# Antibody Fv variants against a Prosthecobacter XRE-family regulator

The target was the XRE-family HTH domain of a Prosthecobacter DNA-binding transcriptional regulator.

Target sequence: MENPSQIDPRERAIVLALKAERERQGISAAQLAREIKISRNTIPNLERNEARPTLWVLLKICDGLKINLKELM

Starting heavy (HC) and light (LC) chains, each numbered sequentially: VH: QVQLVQSGAEVKKPGSSVKVSCKASGYSLSRAIISWVRQAPGQGLEWMGRIIPVLDEINYAQKFQGRVTITADKSTSTAYMELSSLRSEDTAVYYCARAKILHIYNIRLGYWGQGTTVTVSS VL: QSVLTQPPSASGTPGQRVTISCSGSSSNIGSNYVNWYQQLPGTAPKLLIYDNSNRPRGVPDRFSGSKSGTSASLAISGLQSEDEADYYCAAWDSSLNAGVFGGGIKLTVL

Modelled complex:
Amino acid sequence: MENPSQIDPRERAIVLALKAERERQGISAAQLAREIKISRNTIPNLERNEARPTLWVLLKICDGLKINLKELM
Amino acid sequence: QVQLVQSGAEVKKPGSSVKVSCKASGYSLSRAIISWVRQAPGQGLEWMGRIIPVLDEINYAQKFQGRVTITADKSTSTAYMELSSLRSEDTAVYYCARAKILHIYNIRLGYWGQGTTVTVSS
Amino acid sequence: QSVLTQPPSASGTPGQRVTISCSGSSSNIGSNYVNWYQQLPGTAPKLLIYDNSNRPRGVPDRFSGSKSGTSASLAISGLQSEDEADYYCAAWDSSLNAGVFGGGIKLTVL
Repeated sequence: MENPSQIDPRERAIVLALKAERERQGISAAQLAREIKISRNTIPNLERNEARPTLWVLLKICDGLKINLKELM
Repeated sequence: QVQLVQSGAEVKKPGSSVKVSCKASGYSLSRAIISWVRQAPGQGLEWMGRIIPVLDEINYAQKFQGRVTITADKSTSTAYMELSSLRSEDTAVYYCARAKILHIYNIRLGYWGQGTTVTVSS
Repeated sequence: QSVLTQPPSASGTPGQRVTISCSGSSSNIGSNYVNWYQQLPGTAPKLLIYDNSNRPRGVPDRFSGSKSGTSASLAISGLQSEDEADYYCAAWDSSLNAGVFGGGIKLTVL
């Protein structure tokens, strides 16, 4: 496993921007994970920096929040 | 509409400090990089530093290291730049400017505040 | 003493093409995007060209940018009197871990 501290900061910035949007909508991490049909631990692990996101997971989160990833960019 | 509105002009004595505010509207600071750029009268643009609020990461130009403090308050959508131990050569217009969070390695500043004139005189 | 080097001034006549240069190093222009800023007297700078060659909305297509190696160029075709301004190049510098600007170039339209 790679050391998380060696990761491009843009990866972490996207995750935290998605967290901020989830919180703005008032949706819990567990509720969002359930709605997009991913493991209940996936979103909390990403937000706590305990796992790295894949593009697929980021897109699923965007689907659940009803936003386009481009809106973060 | 993305807007950056800065605090008003200031007149300061040498040795004092100034804190300039930059309030963002129409865009979340969680998606922004806020840079501070100054321009002394008749001179060019000078990059001072920037903050990436969502990461709580800050970079300062070496020239200002130790005198400048850049902060952000996401709850008020406001960034701040404080410059201490002011000298007459710190007389300048101070701008805040915004890049998107993925422009970490890119000085692509699409939105600029109106500027804050700071005059340092004895 | 700017990290990015620009000539201090340039001039042209209406209708002509003017090219404005910006010279850097492998740690800035050589590795990272160049952006260009126009500053009219008494105003904040305005993003003119981004990511080497792209124009923001509202910037006329007579402005163009390019990059080769560690140098960048801004070209203005069909020069107009309102193009009289200061022009700055900017890039991230990976060795300094900081943004850098050129010293600026005053363009005079004769």

Every structure and binding effect described here was computed rather than measured.

## Round 1: HC R31F and I101Y

Predicted binding of HC R31F with I101Y was far weaker than that of the starting design. HC R31, in CDR-H1, had formed a salt bridge with target E21 and touched L72, while HC I101, in CDR-H3, had rested on target A13. The variant could not be placed reliably, leaving the cause open.

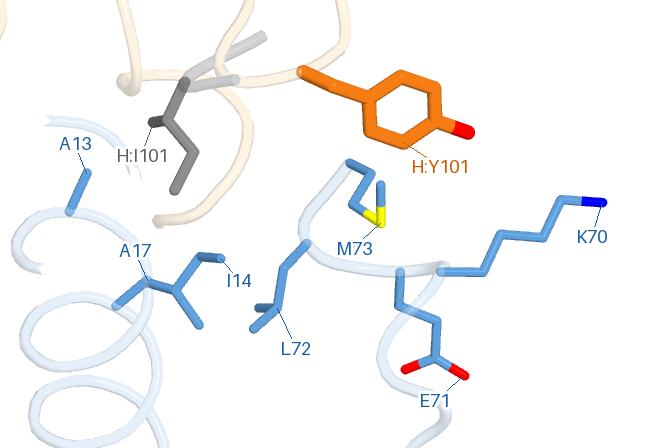
HC I101Y laid onto the earlier pose, with the old side chain gray, the new one orange and target residues, including A13 and L72, blue. Throughout, dashed lines are the polar contacts of just the one model drawn; the description keeps to bonds found in a majority of the models.

## Round 2: HC K100P

Modelled binding under HC K100P was essentially preserved. Proline lay against target M73 as lysine had, suggesting that the charge mattered little in this background. The starting design remained the current lead.

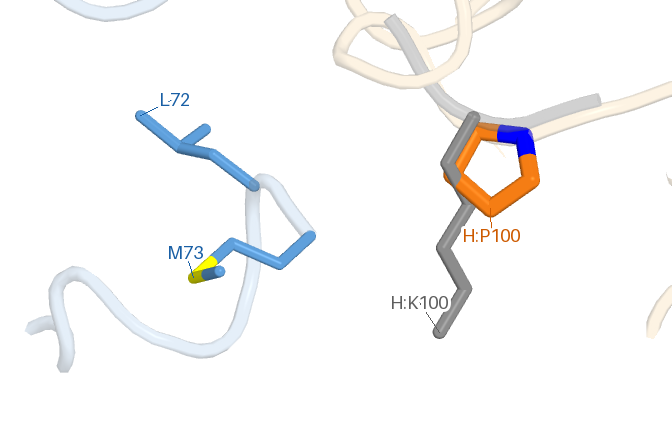
HC K100P beside target L72 and M73.

## Round 3: HC H103Q

When HC H103Q was applied, binding was predicted to strengthen greatly. The CDR-H3 histidine had lacked a steady partner, whereas glutamine hydrogen-bonded to the target M73 backbone. Target L72 also gained contact with HC K100 and a backbone-to-backbone hydrogen bond with HC L102, so the whole loop may have settled better. This variant became the current lead.

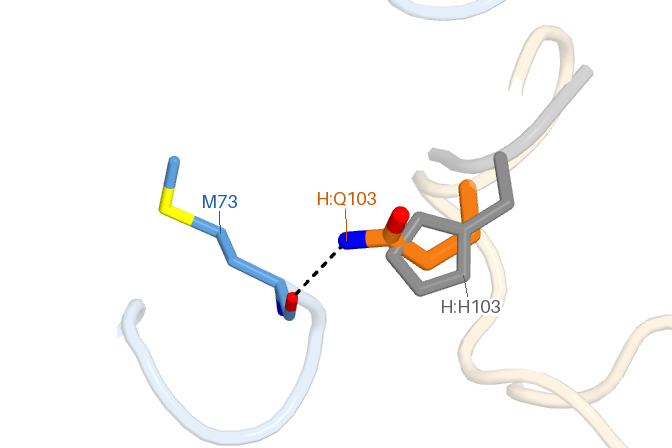
HC H103Q beside target M73.

## Round 4: HC K100I

With HC K100I, binding was expected to decrease relative to the current lead. Isoleucine still touched target L72 and M73, so the local contacts did not explain the drop. Elsewhere, HC Y27 lost a hydrogen bond to the target E71 backbone, which may have contributed.

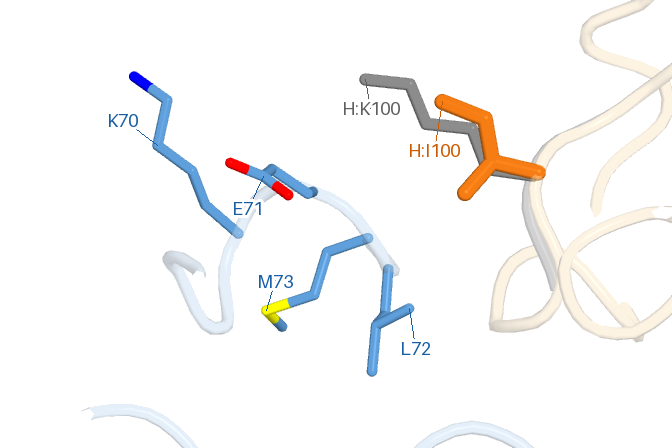
HC K100I beside target K70 through M73.

## Round 5: HC I101V

For HC I101V, computed binding was higher. Isoleucine had touched target A13 and L72, while valine, one carbon smaller, touched only L72. Improvement despite a lost contact suggested that space beside the target helix was tight. The mutation was carried forward.

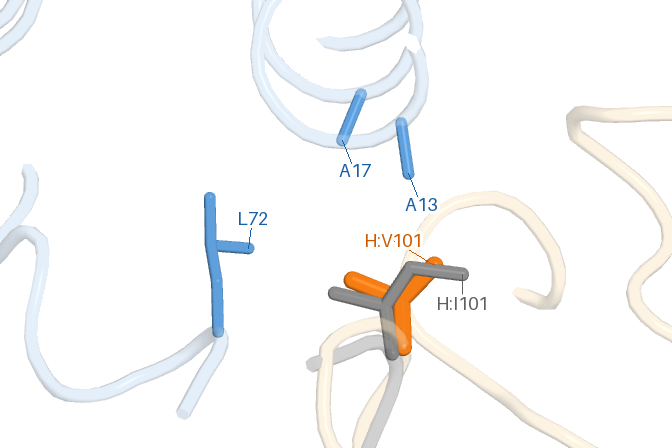
HC I101V near target A13, A17 and L72.

## Round 6: HC V101L and I104R

HC V101L with I104R was compared with the current lead, and its predicted binding was far worse. HC L101 added target A13 to the L72 contact, and HC R104, in CDR-H3, kept isoleucine's contacts with target P9 and R10. Either renewed crowding or positive charge near target R10 could have been responsible.

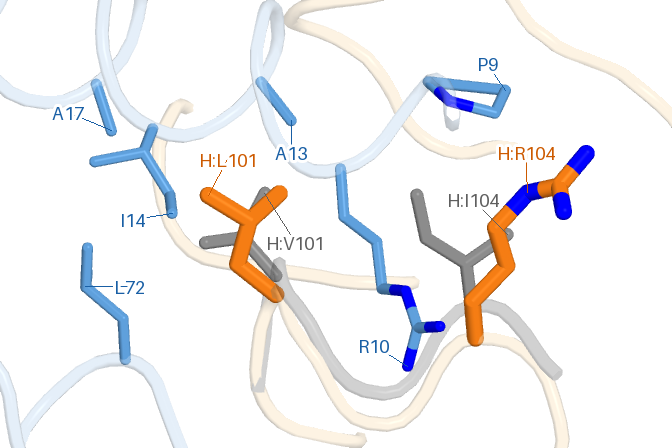
HC V101L and I104R near target P9, R10, A13 and L72.

## Round 7: HC K100N

The HC K100N variant had weaker modelled binding than the current lead. Asparagine kept contact with target M73 but lost L72, perhaps because it offered less nonpolar surface than lysine. A new hydrogen bond from HC R108 to the target M73 backbone apparently did not compensate.

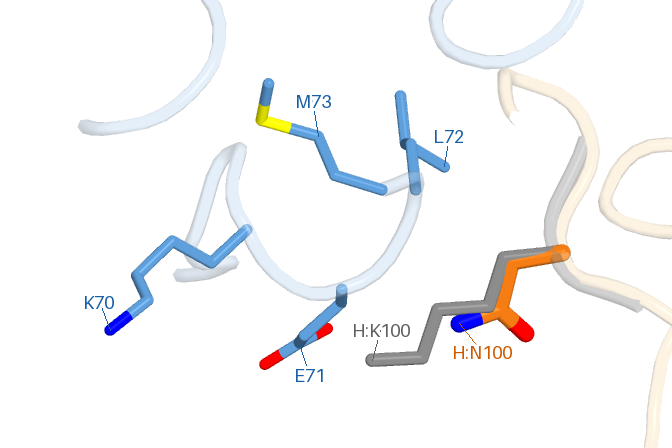
HC K100N beside target K70 through M73.

## Round 8: HC K100V and V101W

Under HC K100V with V101W, predicted binding was severely impaired. Both original residues had touched target L72, and HC K100 also met target M73. No dependable pose emerged, so crowding by tryptophan was only a guess, inseparable from the loss of lysine.

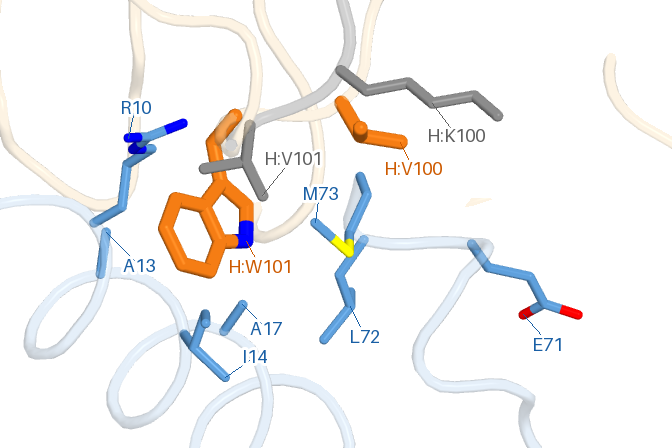
HC K100V and V101W near target A13, L72 and M73.

## Round 9: HC V101F

When HC V101F was introduced, binding was predicted to weaken sharply. Valine had touched only target L72, while the ring also reached A13 and A17. However, target L72 lost its contact with HC K100 and its backbone bond with HC L102, and HC R31 traded its salt bridge to target E71 for a backbone hydrogen bond. The added bulk probably displaced the loop.

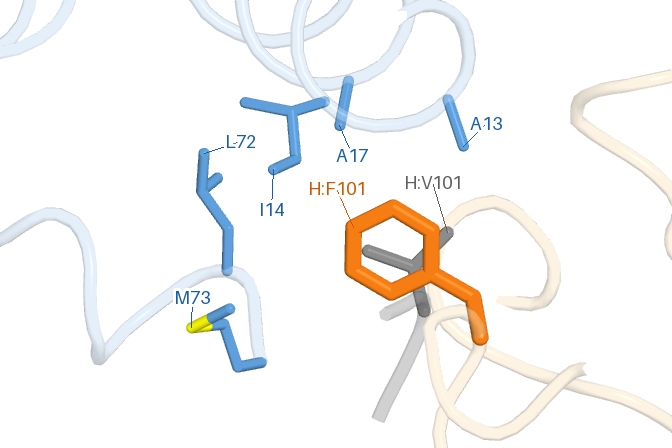
HC V101F near target A13, A17 and L72.

## Round 10: HC R31S and L102D

With HC R31S and L102D, binding was expected to fall far below that of the current lead. Serine gave up salt bridges to target E21 and E71 and merely grazed A17 and L72. HC L102 had contacted target R10, A13, I14, L72 and M73, but aspartate kept only M73 and lost the backbone bond. A charge probably suited this largely nonpolar patch poorly, although neither mutation was tested alone.

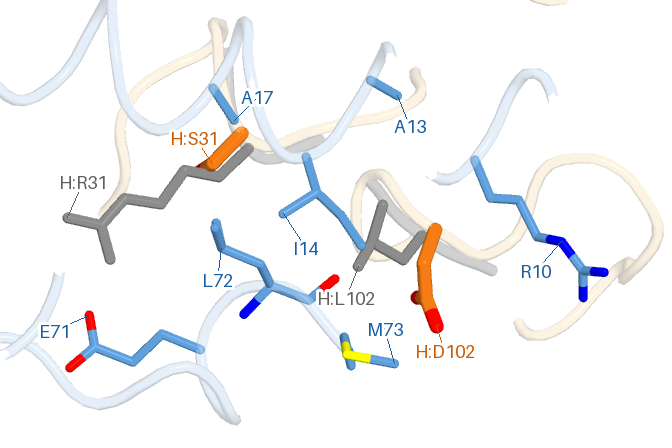
HC R31S and L102D near target I14, E71, L72 and M73.

## Round 11: HC L102P

For HC L102P, computed binding was much lower, and no reliable pose was found. Proline has no backbone NH and restricts loop shape, so it may have disrupted leucine's backbone pairing with target L72.

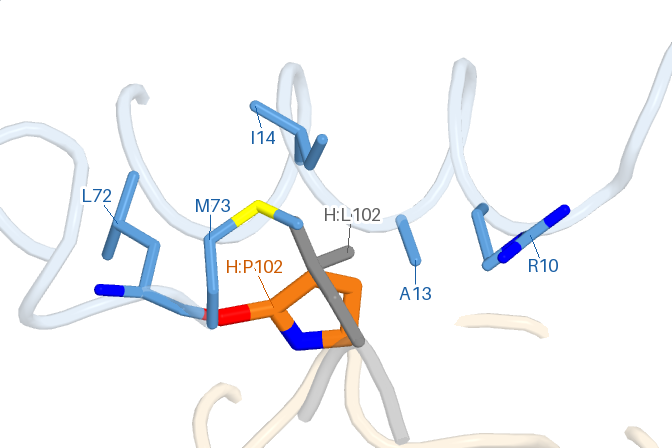
HC L102P near target I14, L72 and M73.

## Round 12: HC Y27E and L102A

Set against the current lead, HC Y27E with L102A was predicted to bind better. HC Y27, in CDR-H1, had only brushed target E71, and glutamate found no steady partner. HC A102 touched less of the target than leucine but kept I14, M73 and the backbone bond to L72.

HC K100 gained a hydrogen bond to the target K70 backbone, while HC Q103 let go of target M73. Neither mutation could be credited alone, and both were carried forward.

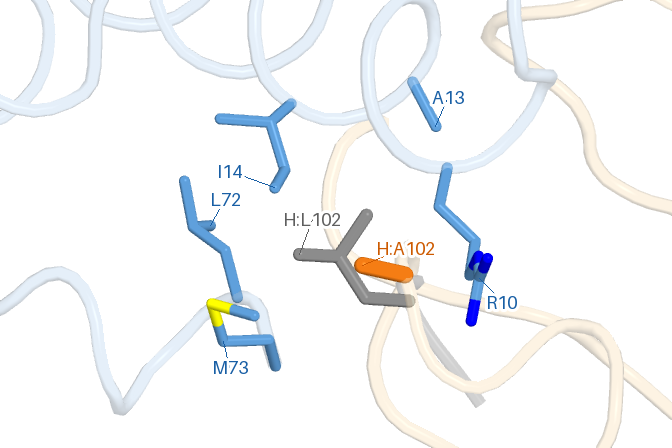
HC L102A near target I14, L72 and M73.

## Round 13: HC R31N and I104M

Modelled binding of HC R31N with I104M was far weaker than that of the current lead. Asparagine lost the salt bridges to target E21 and E71 and only skimmed A17 and L72. Methionine kept isoleucine's contacts with target P9 and R10, making HC R31N the likelier, though unproven, cause.

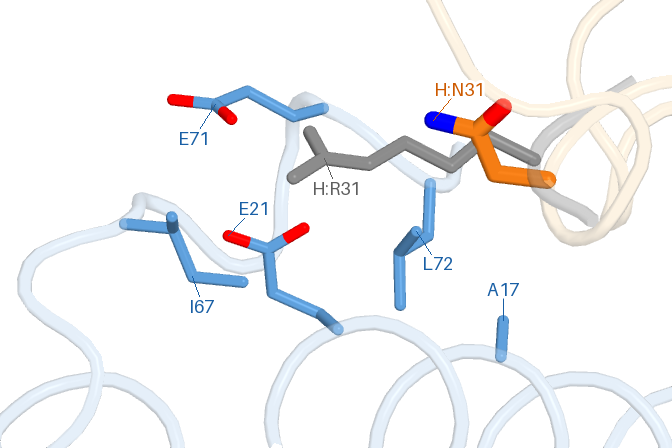
HC R31N near target A17, E21, E71 and L72.

## Round 14: HC L55F

Predicted binding under HC L55F was impaired. This CDR-H2 leucine had rested on target R12 and A13, and phenylalanine added P9 and L16. The extra contacts did not explain the decline, though a rigid ring may have fitted the helix less well.

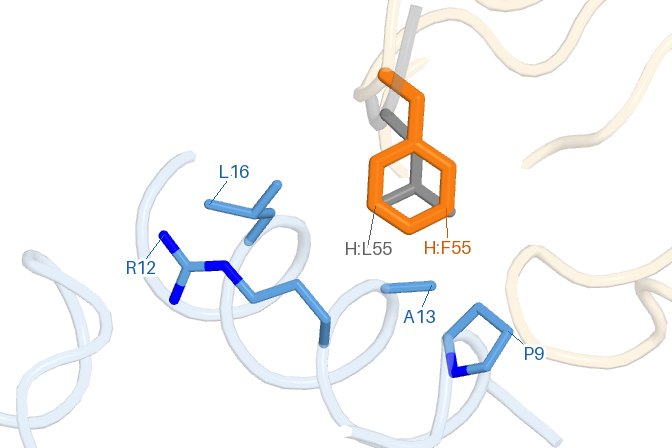
HC L55F near target P9, R12, A13 and L16.

## Round 15: HC L55Y and Y105T

When HC L55Y and Y105T were combined, binding was predicted to weaken greatly. HC L55 had met target R12 and A13, and HC Y105, in CDR-H3, had lain against target R10. Without a trustworthy pose, the cause remained unresolved.

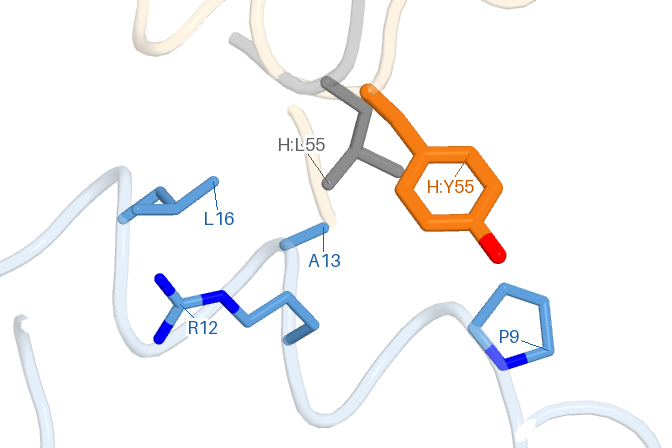
HC L55Y near target P9, R12, A13 and L16.

## Round 16: HC V101Y and I104V

With HC V101Y and I104V, binding was expected to drop steeply. HC V101 had touched target L72, and HC I104 target P9 and R10, but the variant's placement was uncertain. The outcome echoed HC V101F, although a cost from HC I104V could not be excluded.

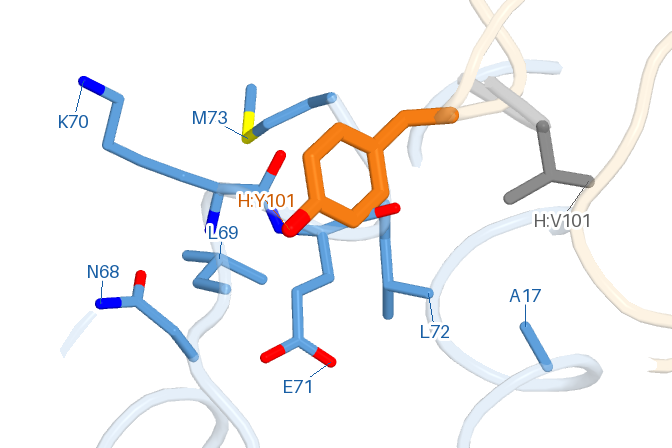
HC V101Y laid onto the earlier pose, near target A17, E71 and L72.

## Round 17: HC R31L

For HC R31L, computed binding held roughly steady. Leucine lost the salt bridges to target E21 and E71 but kept I67 and L72 and added A17. Nonpolar packing seemingly made up for the lost charge pairs, even with HC E27 now near the like-charged target E71. The current lead was retained.

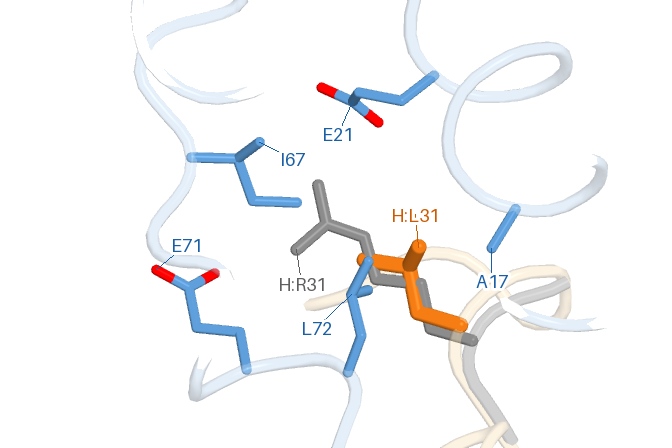
HC R31L near target A17, E21, I67, E71 and L72.

## Round 18: HC V101H and A102W

HC V101H with A102W was weighed against the current lead, and its modelled binding was far worse. The pose changed: histidine left target L72 for A20, R24 and a hydrogen bond to E21. Tryptophan met target A17 and L72 instead of I14 and M73, without the backbone bond. Together, the larger side chains probably exceeded the original space.

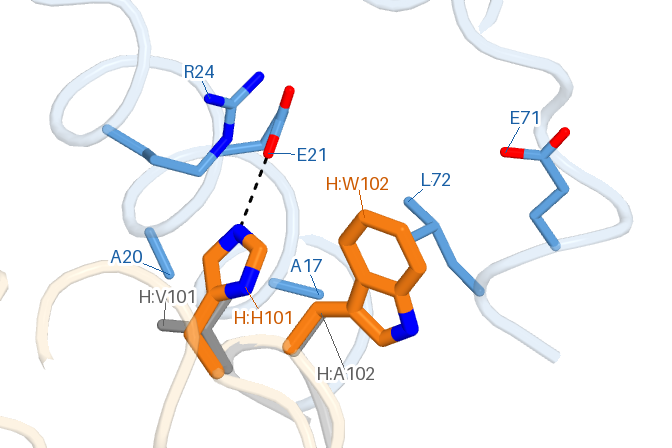
HC V101H and A102W near target A17, E21, R24 and L72, with the old binder laid onto the new pose.

## The final design and what the predictions favored

The best design carried HC Y27E, I101V, L102A and H103Q with an unchanged LC, and was predicted to bind far better than the start.

Final sequence: VH: QVQLVQSGAEVKKPGSSVKVSCKASGESLSRAIISWVRQAPGQGLEWMGRIIPVLDEINYAQKFQGRVTITADKSTSTAYMELSSLRSEDTAVYYCARAKVAQIYNIRLGYWGQGTTVTVSS VL: QSVLTQPPSASGTPGQRVTISCSGSSSNIGSNYVNWYQQLPGTAPKLLIYDNSNRPRGVPDRFSGSKSGTSASLAISGLQSEDEADYYCAAWDSSLNAGVFGGGIKLTVL

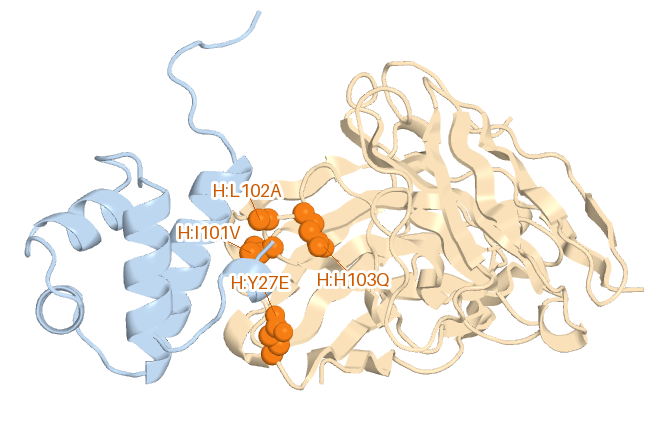
The final complex, with the target pale blue, the binder pale orange and the mutated side chains as orange spheres.

The confidently modelled interface centred on CDR-H3. The predictions favored lysine at HC 100 along target K70 to M73, compact valine at HC 101, and an HC 102 residue that kept the backbone bond to target L72, with alanine sufficing alongside HC Y27E. They preferred glutamine to histidine at HC 103, although its direct bond did not persist.

Along the target helix spanning P9 to L16, the favored design kept aliphatic HC V54, L55 and I104 and aromatic HC Y105. HC 31 accepted either arginine for salt bridges or leucine for packing.

The predictions argued against rings at HC 55 or 101, isoleucine or asparagine at HC 100, and proline at HC 102. Paired mutations also cast doubt on short polar residues at HC 31 and on aspartate or tryptophan at HC 102. Overall, they favored a close fit that preserved backbone hydrogen bonds over larger side chains that simply touched more of the target.